The starting design is a helical minibinder of 93 residues that rests its first and fourth helices against a DUF4258 domain-containing protein from Synechococcales.

Our binder begins as: SKREALDRAQREVSEFEDLIDKEAKKGGSFDLEVLEKAVSKVPSDSSEEMKKAVDDFAKVAKESLKEKPILSLDEVYTKLDKAVFKNQKKIAQ

The target it faces is: MQFSQHALDKCALYGVNPELVQDALASGETFLDLNRGGSRARVFEFLDRPWVAVLTPDDARVITVYPTDQRTVEARRAGGRWLFLNR

In silico complex, binder last:
């Protein structure tokens, strides 16, 4: 999976290795993000917390990545913004 | 701490995305009017970093709206993420 330059720069901001992030996101859960109209949200565990990778619709490219928290993940799932697609 | 500031910024981004979604649904699509309404509704108690990021975002979005009358929400949220990143770099430094 290809990281955009912006996603690489976000990894540098957080002080994390993008190769390790790629490994971790491979076992994440993928959701359709209804507010983005086609992009995917892949939620994955990394460094003892949830993170989100925003993916292009073909799952080929990471647009951005950021850490989050379980409260936000549950709100997005329970509120229907994120519709589960696959693991 | 820098970590706490980065976490707050990400939560504020999520909240502003919700404002954008609400205004875009009312107007039907993300155009200049929706942009201006969403910006005007940013809470006054938002962090200064978020207020600056919103201002930077609005400038970039306005430039794109000169080229086409409507932006997809995916484009909008991506532009917002980049504007927030620019300001988060200042926090981390």
């Amino acid at each position: 999976m290809q990281f955009s330059q912006h996603a690489l720069d976000k990894c540098a901001l957080y002080g994390v290795n993008p190769e390790l992030v790629q490994d971790a996101l491979a076992s994440g859960e993928t959701f359709l993000d209804l507010n983005r109209g086609g992009s995917r949200a892949r939620v994955f565990e990394f460094l003892d917390r949830p993170w989100v990778a925003v993916l292009t619709p073909d799952d080929a490219r990471v647009i951005t990545v950021y850490p989050t928290d379980q409260r936000t993940v549950e709100a997005r799932r329970a509120g229907g913004r994120w519709l589960f697609l696959n693991r | 701490s820098k970590r706490e500031a980065l976490d707050r910024a990400q939560r504020e981004v999520s909240e502003f995305e919700d404002l954008i979604d609400k205004e875009a649904k009312k107007g039907g699509s993300f155009d200049l009017e929706v942009l201006e309404k969403a910006v005007s509704k940013v809470p006054s108690d938002s962090s200064e970093e978020m207020k600056k990021a919103v201002d930077d975002f609005a400038k970039v979005a306005k430039e794109s709206l000169k080229e086409k009358p409507i932006l997809s929400l995916d484009e909008v949220y991506t532009k917002l993420d980049k504007a927030v990143f620019k300001n988060q770099k200042k926090i981390a430094q």

From the binder's first helix, Leu6 and Gln10 lean on target Leu13 and Tyr66, while Asp7, Glu17 and Asp18 form salt bridges with target Arg49, Arg81 and Arg76. From the fourth, Asp74 and Tyr77 meet target Arg36, Asp81 pairs with target Lys10, and Phe85 lies across target His6, Asp9, Lys10 and Leu13.

All the structures and binding effects here come from calculation, with nothing measured. Each step alters the parent, meaning the best design so far, and is judged against it.

We begin with tyrosine in place of Ala24, in the binder's first helix, which is predicted to destabilize the complex. Neither side chain keeps hold of the target, so the contacts offer no explanation.

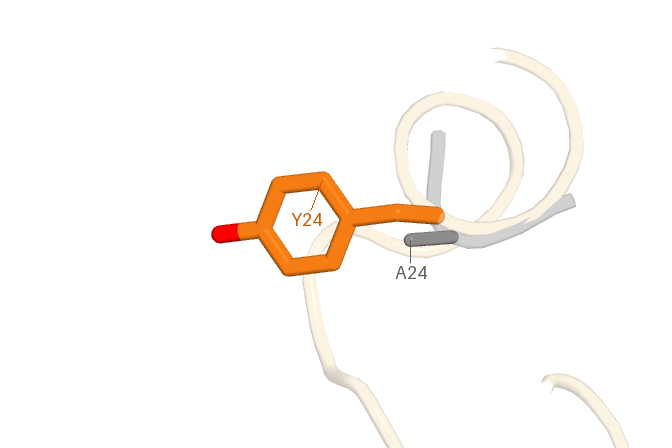
Tyrosine in place of Ala24, with the old binder laid onto the new pose and no target residue in range; in close-ups, old side chains are gray, new ones orange and target residues blue. The close-ups each come from a single predicted structure, whose polar contacts are dashed; only those that persist from model to model count as bonds in the text.

Glutamine in place of Arg11, on the same helix, is also predicted to destabilize the complex. The arginine forms a salt bridge with target Asp69, despite lying near the like-charged target Arg71. With glutamine the binder cannot be placed reliably, which suggests that the bridge outweighs the repulsion here.

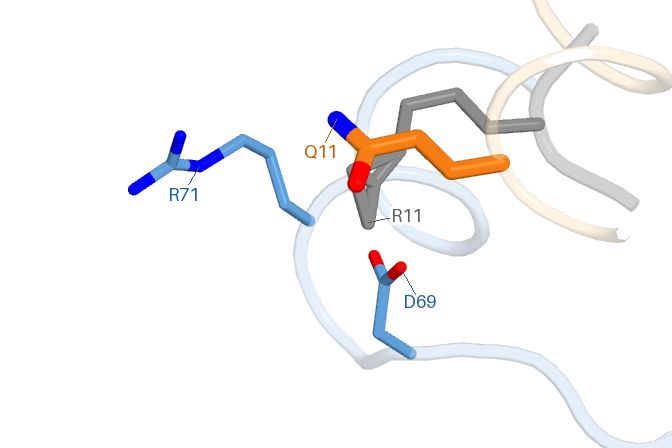
Glutamine in place of Arg11, with target Asp69 and Arg71.

Now take phenylalanine in place of Gln10, with glutamine in place of both Tyr77 and Asp81. The predicted destabilization is large, and no dependable pose emerges. In the parent, these positions touch target Tyr66, the target's Asn35–Arg36 loop, and target His6, Lys10 and Thr64, respectively. With all those sites disturbed together, we cannot apportion blame.

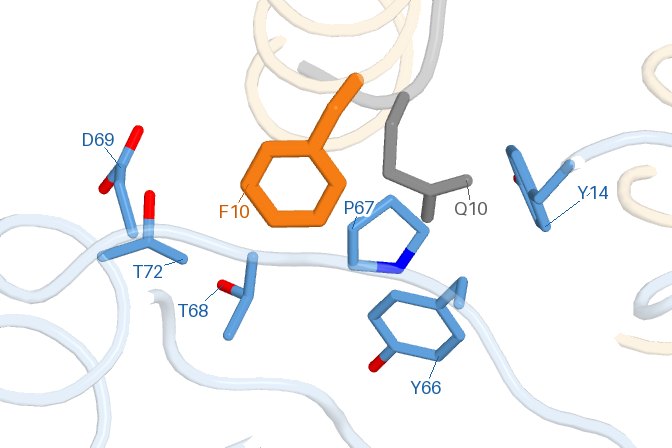
Phenylalanine in place of Gln10, with target residues including Tyr14, Tyr66 and Pro67.

With phenylalanine in place of Leu73, in the fourth helix, predicted stability is about the same. Leucine rests against target Asn35, whereas the larger ring only grazes it, so that contact seems to count for little. We keep the parent.

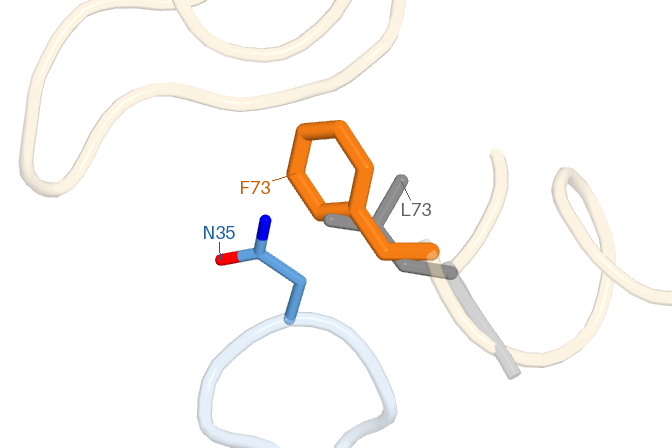
Phenylalanine in place of Leu73, beside target Asn35.

Farther along that helix, threonine in place of Lys82 is predicted to destabilize the complex. The lysine only brushes target His6, and threonine makes no lasting contact. So small a loss explains little, though threonine's branched side chain may also suit the helix less well.

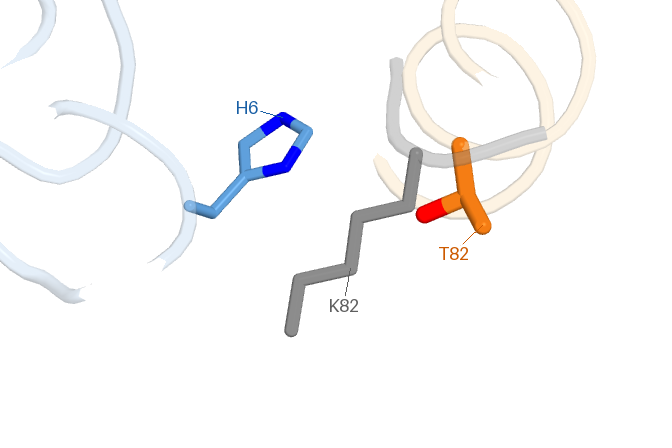
Threonine in place of Lys82, near target His6.

Back in the first helix, glutamate in place of Ser14 leaves predicted stability essentially unchanged. Serine scarcely reaches target Arg76; the glutamate variant makes a backbone hydrogen bond with it and also bonds to target Thr68. Perhaps the cost of drawing a charge out of water offsets the gain. Serine stays.

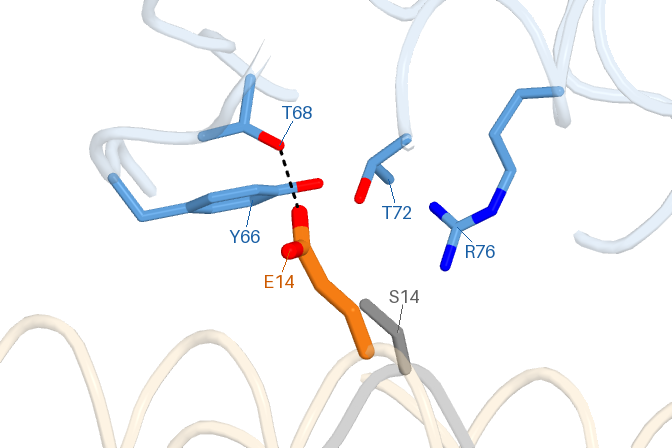
Glutamate in place of Ser14, with target Tyr66, Thr68, Thr72 and Arg76.

Leucine in place of Tyr77 likewise makes little predicted difference. Both lie against target Asn35 and Arg36, suggesting that a nonaromatic side chain can cover this loop. Elsewhere, binder Leu6 slips off target Leu13, and binder Asp74 loses its hydrogen bond to target Ser39. The parent stands.

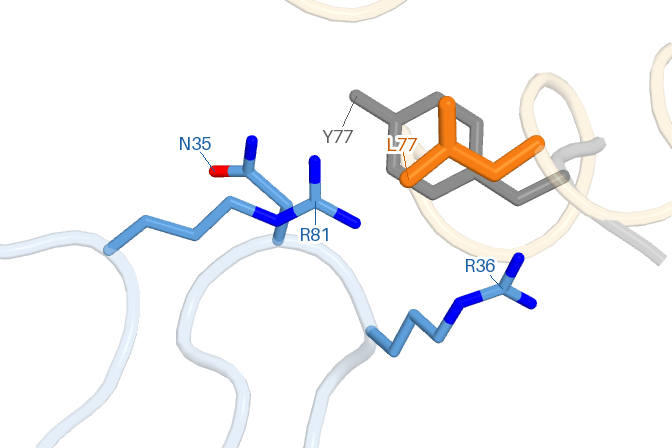
Leucine in place of Tyr77, with target Asn35, Arg36 and Arg81.

The next step puts glycine in place of Ser14, leucine in place of Asp21 and serine in place of Lys82. Together they are predicted to destabilize the complex severely, leaving its pose uncertain. The original residues only skim target Arg76, Asn35 and His6, respectively. Glycine might loosen the first helix, but its effect is not isolated.

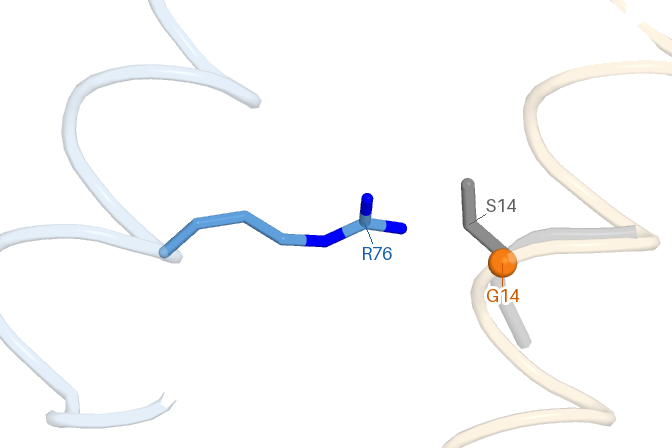
Glycine in place of Ser14, near target Arg76.

Lysine in place of Val39, in the binder's second helix, is predicted to stabilize the complex, and this variant becomes the parent. Neither residue has a steady contact with the target. Binder Arg3 no longer sits close to target Arg49, but that repulsion also vanished in steps with no gain, and binder Asp74 loses its bond to target Ser39. The contacts leave the improvement unexplained.

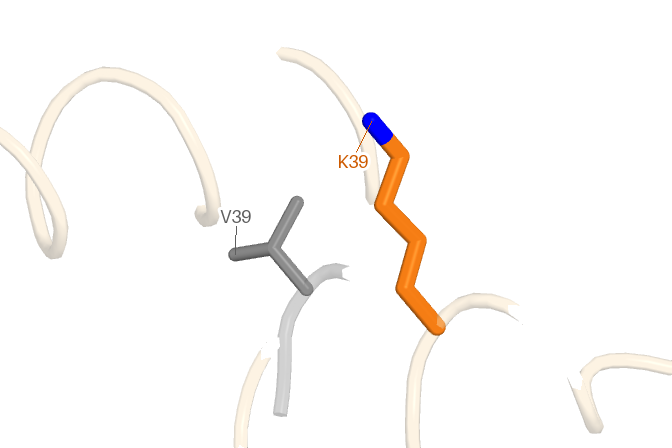
Lysine in place of Val39, with no target residue near enough to draw.

On this new parent, phenylalanine in place of Tyr77 brings a predicted destabilization. The tyrosine here hydrogen-bonds to target Asn35 and lies against it and target Arg36 and Arg81. Phenylalanine, lacking the hydroxyl, keeps only the Arg36 contact. Gains elsewhere, including a salt bridge from binder Asp18 to target Arg81, apparently do not compensate.

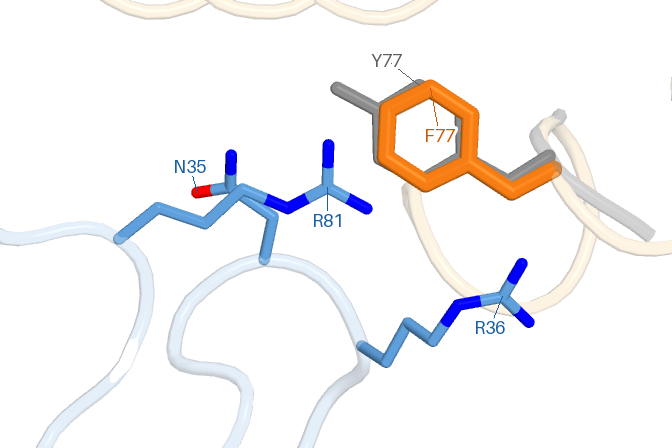
Phenylalanine in place of Tyr77, with target Asn35, Arg36 and Arg81.

Next come tyrosine in place of Ala24, phenylalanine in place of Tyr77 and glutamine in place of Asn87. This combination is predicted to stabilize the complex, and we carry it all forward. Tyr24 now reaches target Asn35, Phe77 lies against target Arg36 and Arg81, and position 87 still has no steady partner. Binder Asp18 and Asp21 also engage target Arg81.

Remember that both aromatic substitutions fared worse singly, the tyrosine on an earlier parent. Possibly Tyr24 takes over the Asn35 contact that position 77 gives up, but no substitution can claim the gain alone.

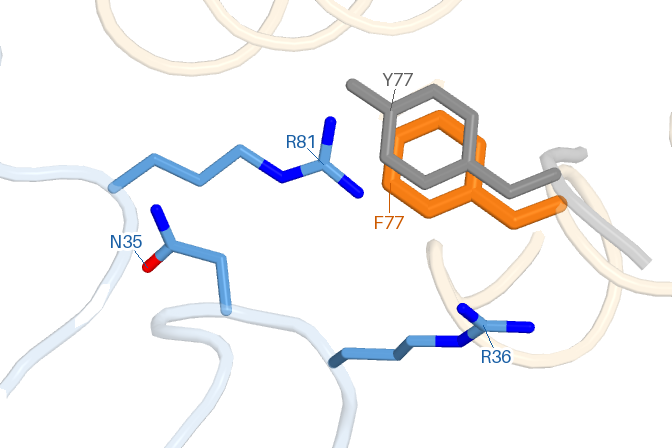
Phenylalanine in place of Tyr77 in the combined variant, with target Asn35, Arg36 and Arg81.

Threonine in place of Ile70, in a binder loop, is predicted to destabilize the complex sharply. Neither residue holds the target, yet binder Asp18 and Asp21 let go of target Arg81, and binder Tyr24 leaves target Asn35. New polar contacts form earlier in the first helix, so the isoleucine may help position that helix from within the binder.

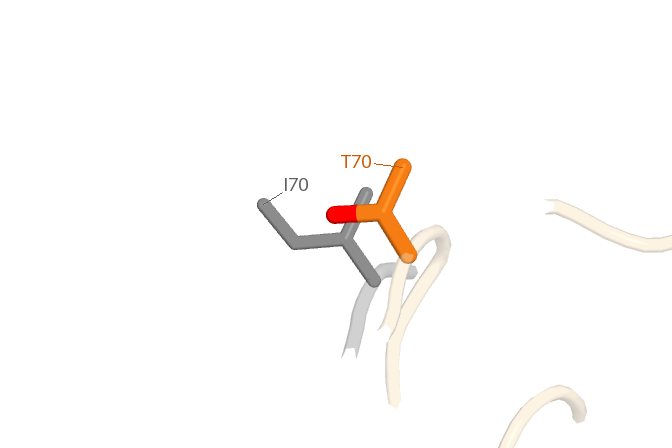
Threonine in place of Ile70, with no target residue in range.

A large predicted destabilization follows from phenylalanine in place of Arg11 together with glutamate in place of Ala92. In this parent Arg11 only grazes target Asp69, as does the phenylalanine. Glu92, near the binder's end, presses on target Leu13, which alanine hardly touched. Meanwhile binder Leu6 and Gln88 lose target Tyr14. A charge beside this hydrophobic patch may be unwelcome, though either substitution could be responsible.

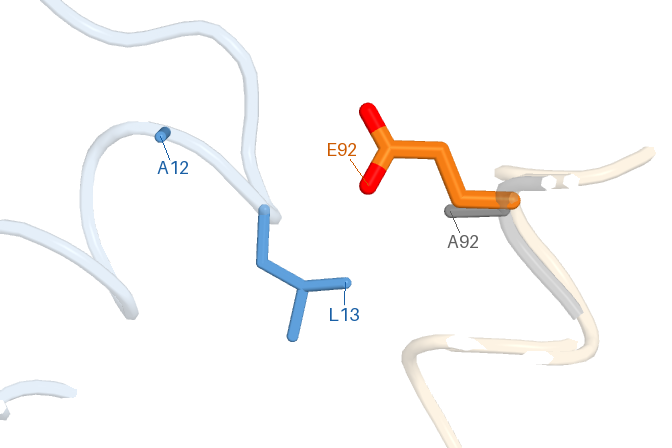
Glutamate in place of Ala92, with target Ala12 and Leu13.

With asparagine in place of Asp21 and glutamate in place of Lys25, both in the first helix, the complex is predicted to be stabilized, and the pair joins the parent. Asn21 keeps the aspartate's contact with target Arg81 and adds a hydrogen bond to target Asn35. Glu25 bonds to Asn35 too, where lysine merely brushed the target's loops. Removing a positive charge near target Arg81 may also help, but the substitutions are not tested separately.

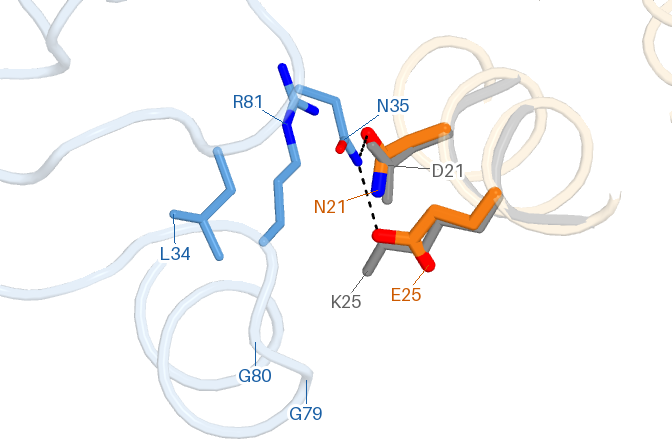
Asparagine in place of Asp21 and glutamate in place of Lys25, with target residues including Asn35 and Arg81.

Tyrosine in place of Asp74, paired with lysine in place of Phe77, is predicted to destabilize the complex greatly. The aspartate's salt bridge to target Arg36 and hydrogen bond to target Ser39 disappear, as does the ring's packing against target Arg36 and Arg81. Tyr74 instead meets target Ile63, and Lys77 reaches target Val54 and Tyr66. Binder Thr78 releases target Arg36 as well, so abandoning that arginine is a plausible cause.

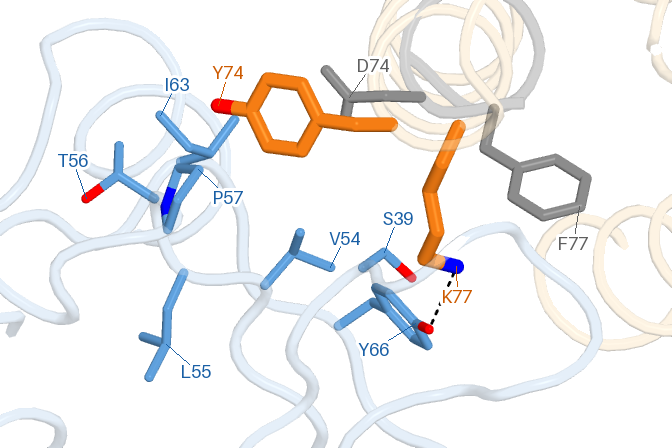
Tyrosine in place of Asp74 and lysine in place of Phe77, with target residues including Ser39, Val54, Ile63 and Tyr66.

Consider methionine in place of Gln10, asparagine in place of Asp74 and tyrosine in place of Phe77. Again the prediction is strong destabilization, with no trustworthy pose. Methionine cannot reproduce the glutamine's hydrogen bond to target Tyr14, and asparagine cannot form a salt bridge with target Arg36. Since tyrosine served at position 77 in earlier parents, those polar losses are the likelier suspects.

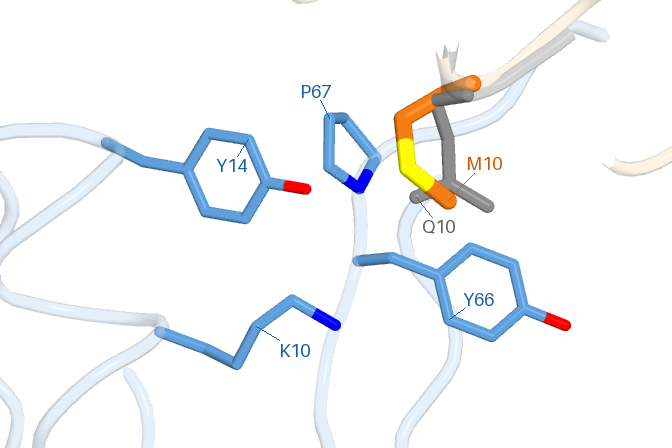
Methionine in place of Gln10, with target Lys10, Tyr14, Tyr66 and Pro67.

Threonine in place of Asp18, glutamine in place of Asp81 and leucine in place of Gln88 are jointly predicted to destabilize the complex heavily, and the binder's placement is unresolved. The substitutions remove the charges that pair with target Arg76, Arg81 and Lys10, plus the amide that bonds to target Tyr14. Any of these losses could matter.

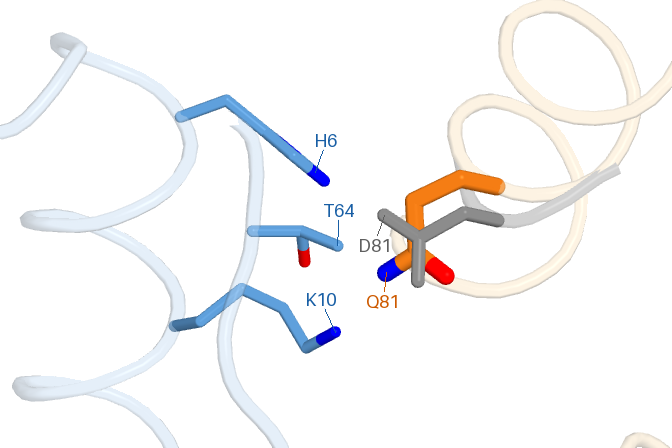
Glutamine in place of Asp81, with the variant laid onto the parent's pose beside target His6, Lys10 and Thr64.

The best design overall therefore carries Asn21, Tyr24, Glu25, Lys39, Phe77 and Gln87. Its modelled interface is confident, and its complex is predicted to be far more stable than the one we began with.

Its sequence reads: SKREALDRAQREVSEFEDLINKEYEKGGSFDLEVLEKAKSKVPSDSSEEMKKAVDDFAKVAKESLKEKPILSLDEVFTKLDKAVFKQQKKIAQ

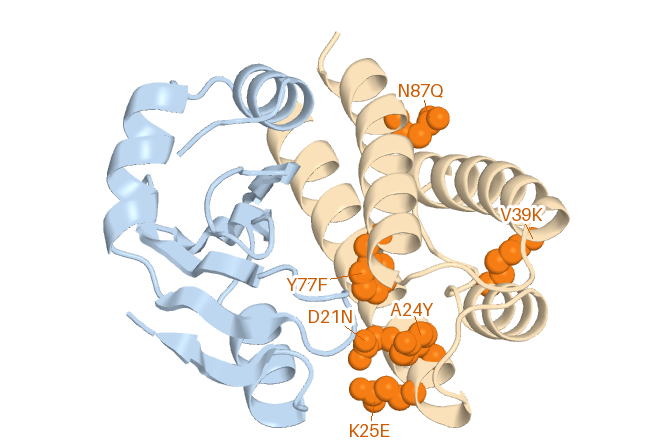
The whole final complex, with the target pale blue, the binder pale orange and side chains that differ from the start as orange spheres.

So what does this target want? The predictions favor acidic side chains facing its positive charges: binder Asp7 at target Arg49, binder Glu17 and Asp18 at target Arg76 and Arg81, binder Asp74 at target Arg36, and binder Asp81 at target Lys10. Binder Leu6 and Phe85 supply hydrophobic cover for target Leu13, while binder Gln10 and Gln88 offer amides to target Tyr14. Around target Asn35, the favored arrangement has hydrogen-bonding side chains at binder positions 21 and 25 and a ring at 24, together with a bulky, uncharged residue at 77 against the neighboring arginines.

The predictions argue against stripping out those acids and amides, though that evidence comes from combined substitutions. They also discourage glutamine at binder position 11 and threonine at 82. Away from the interface, they favor lysine at binder position 39 and keeping hydrophobic Ile70, whose replacement by threonine carries a large predicted cost.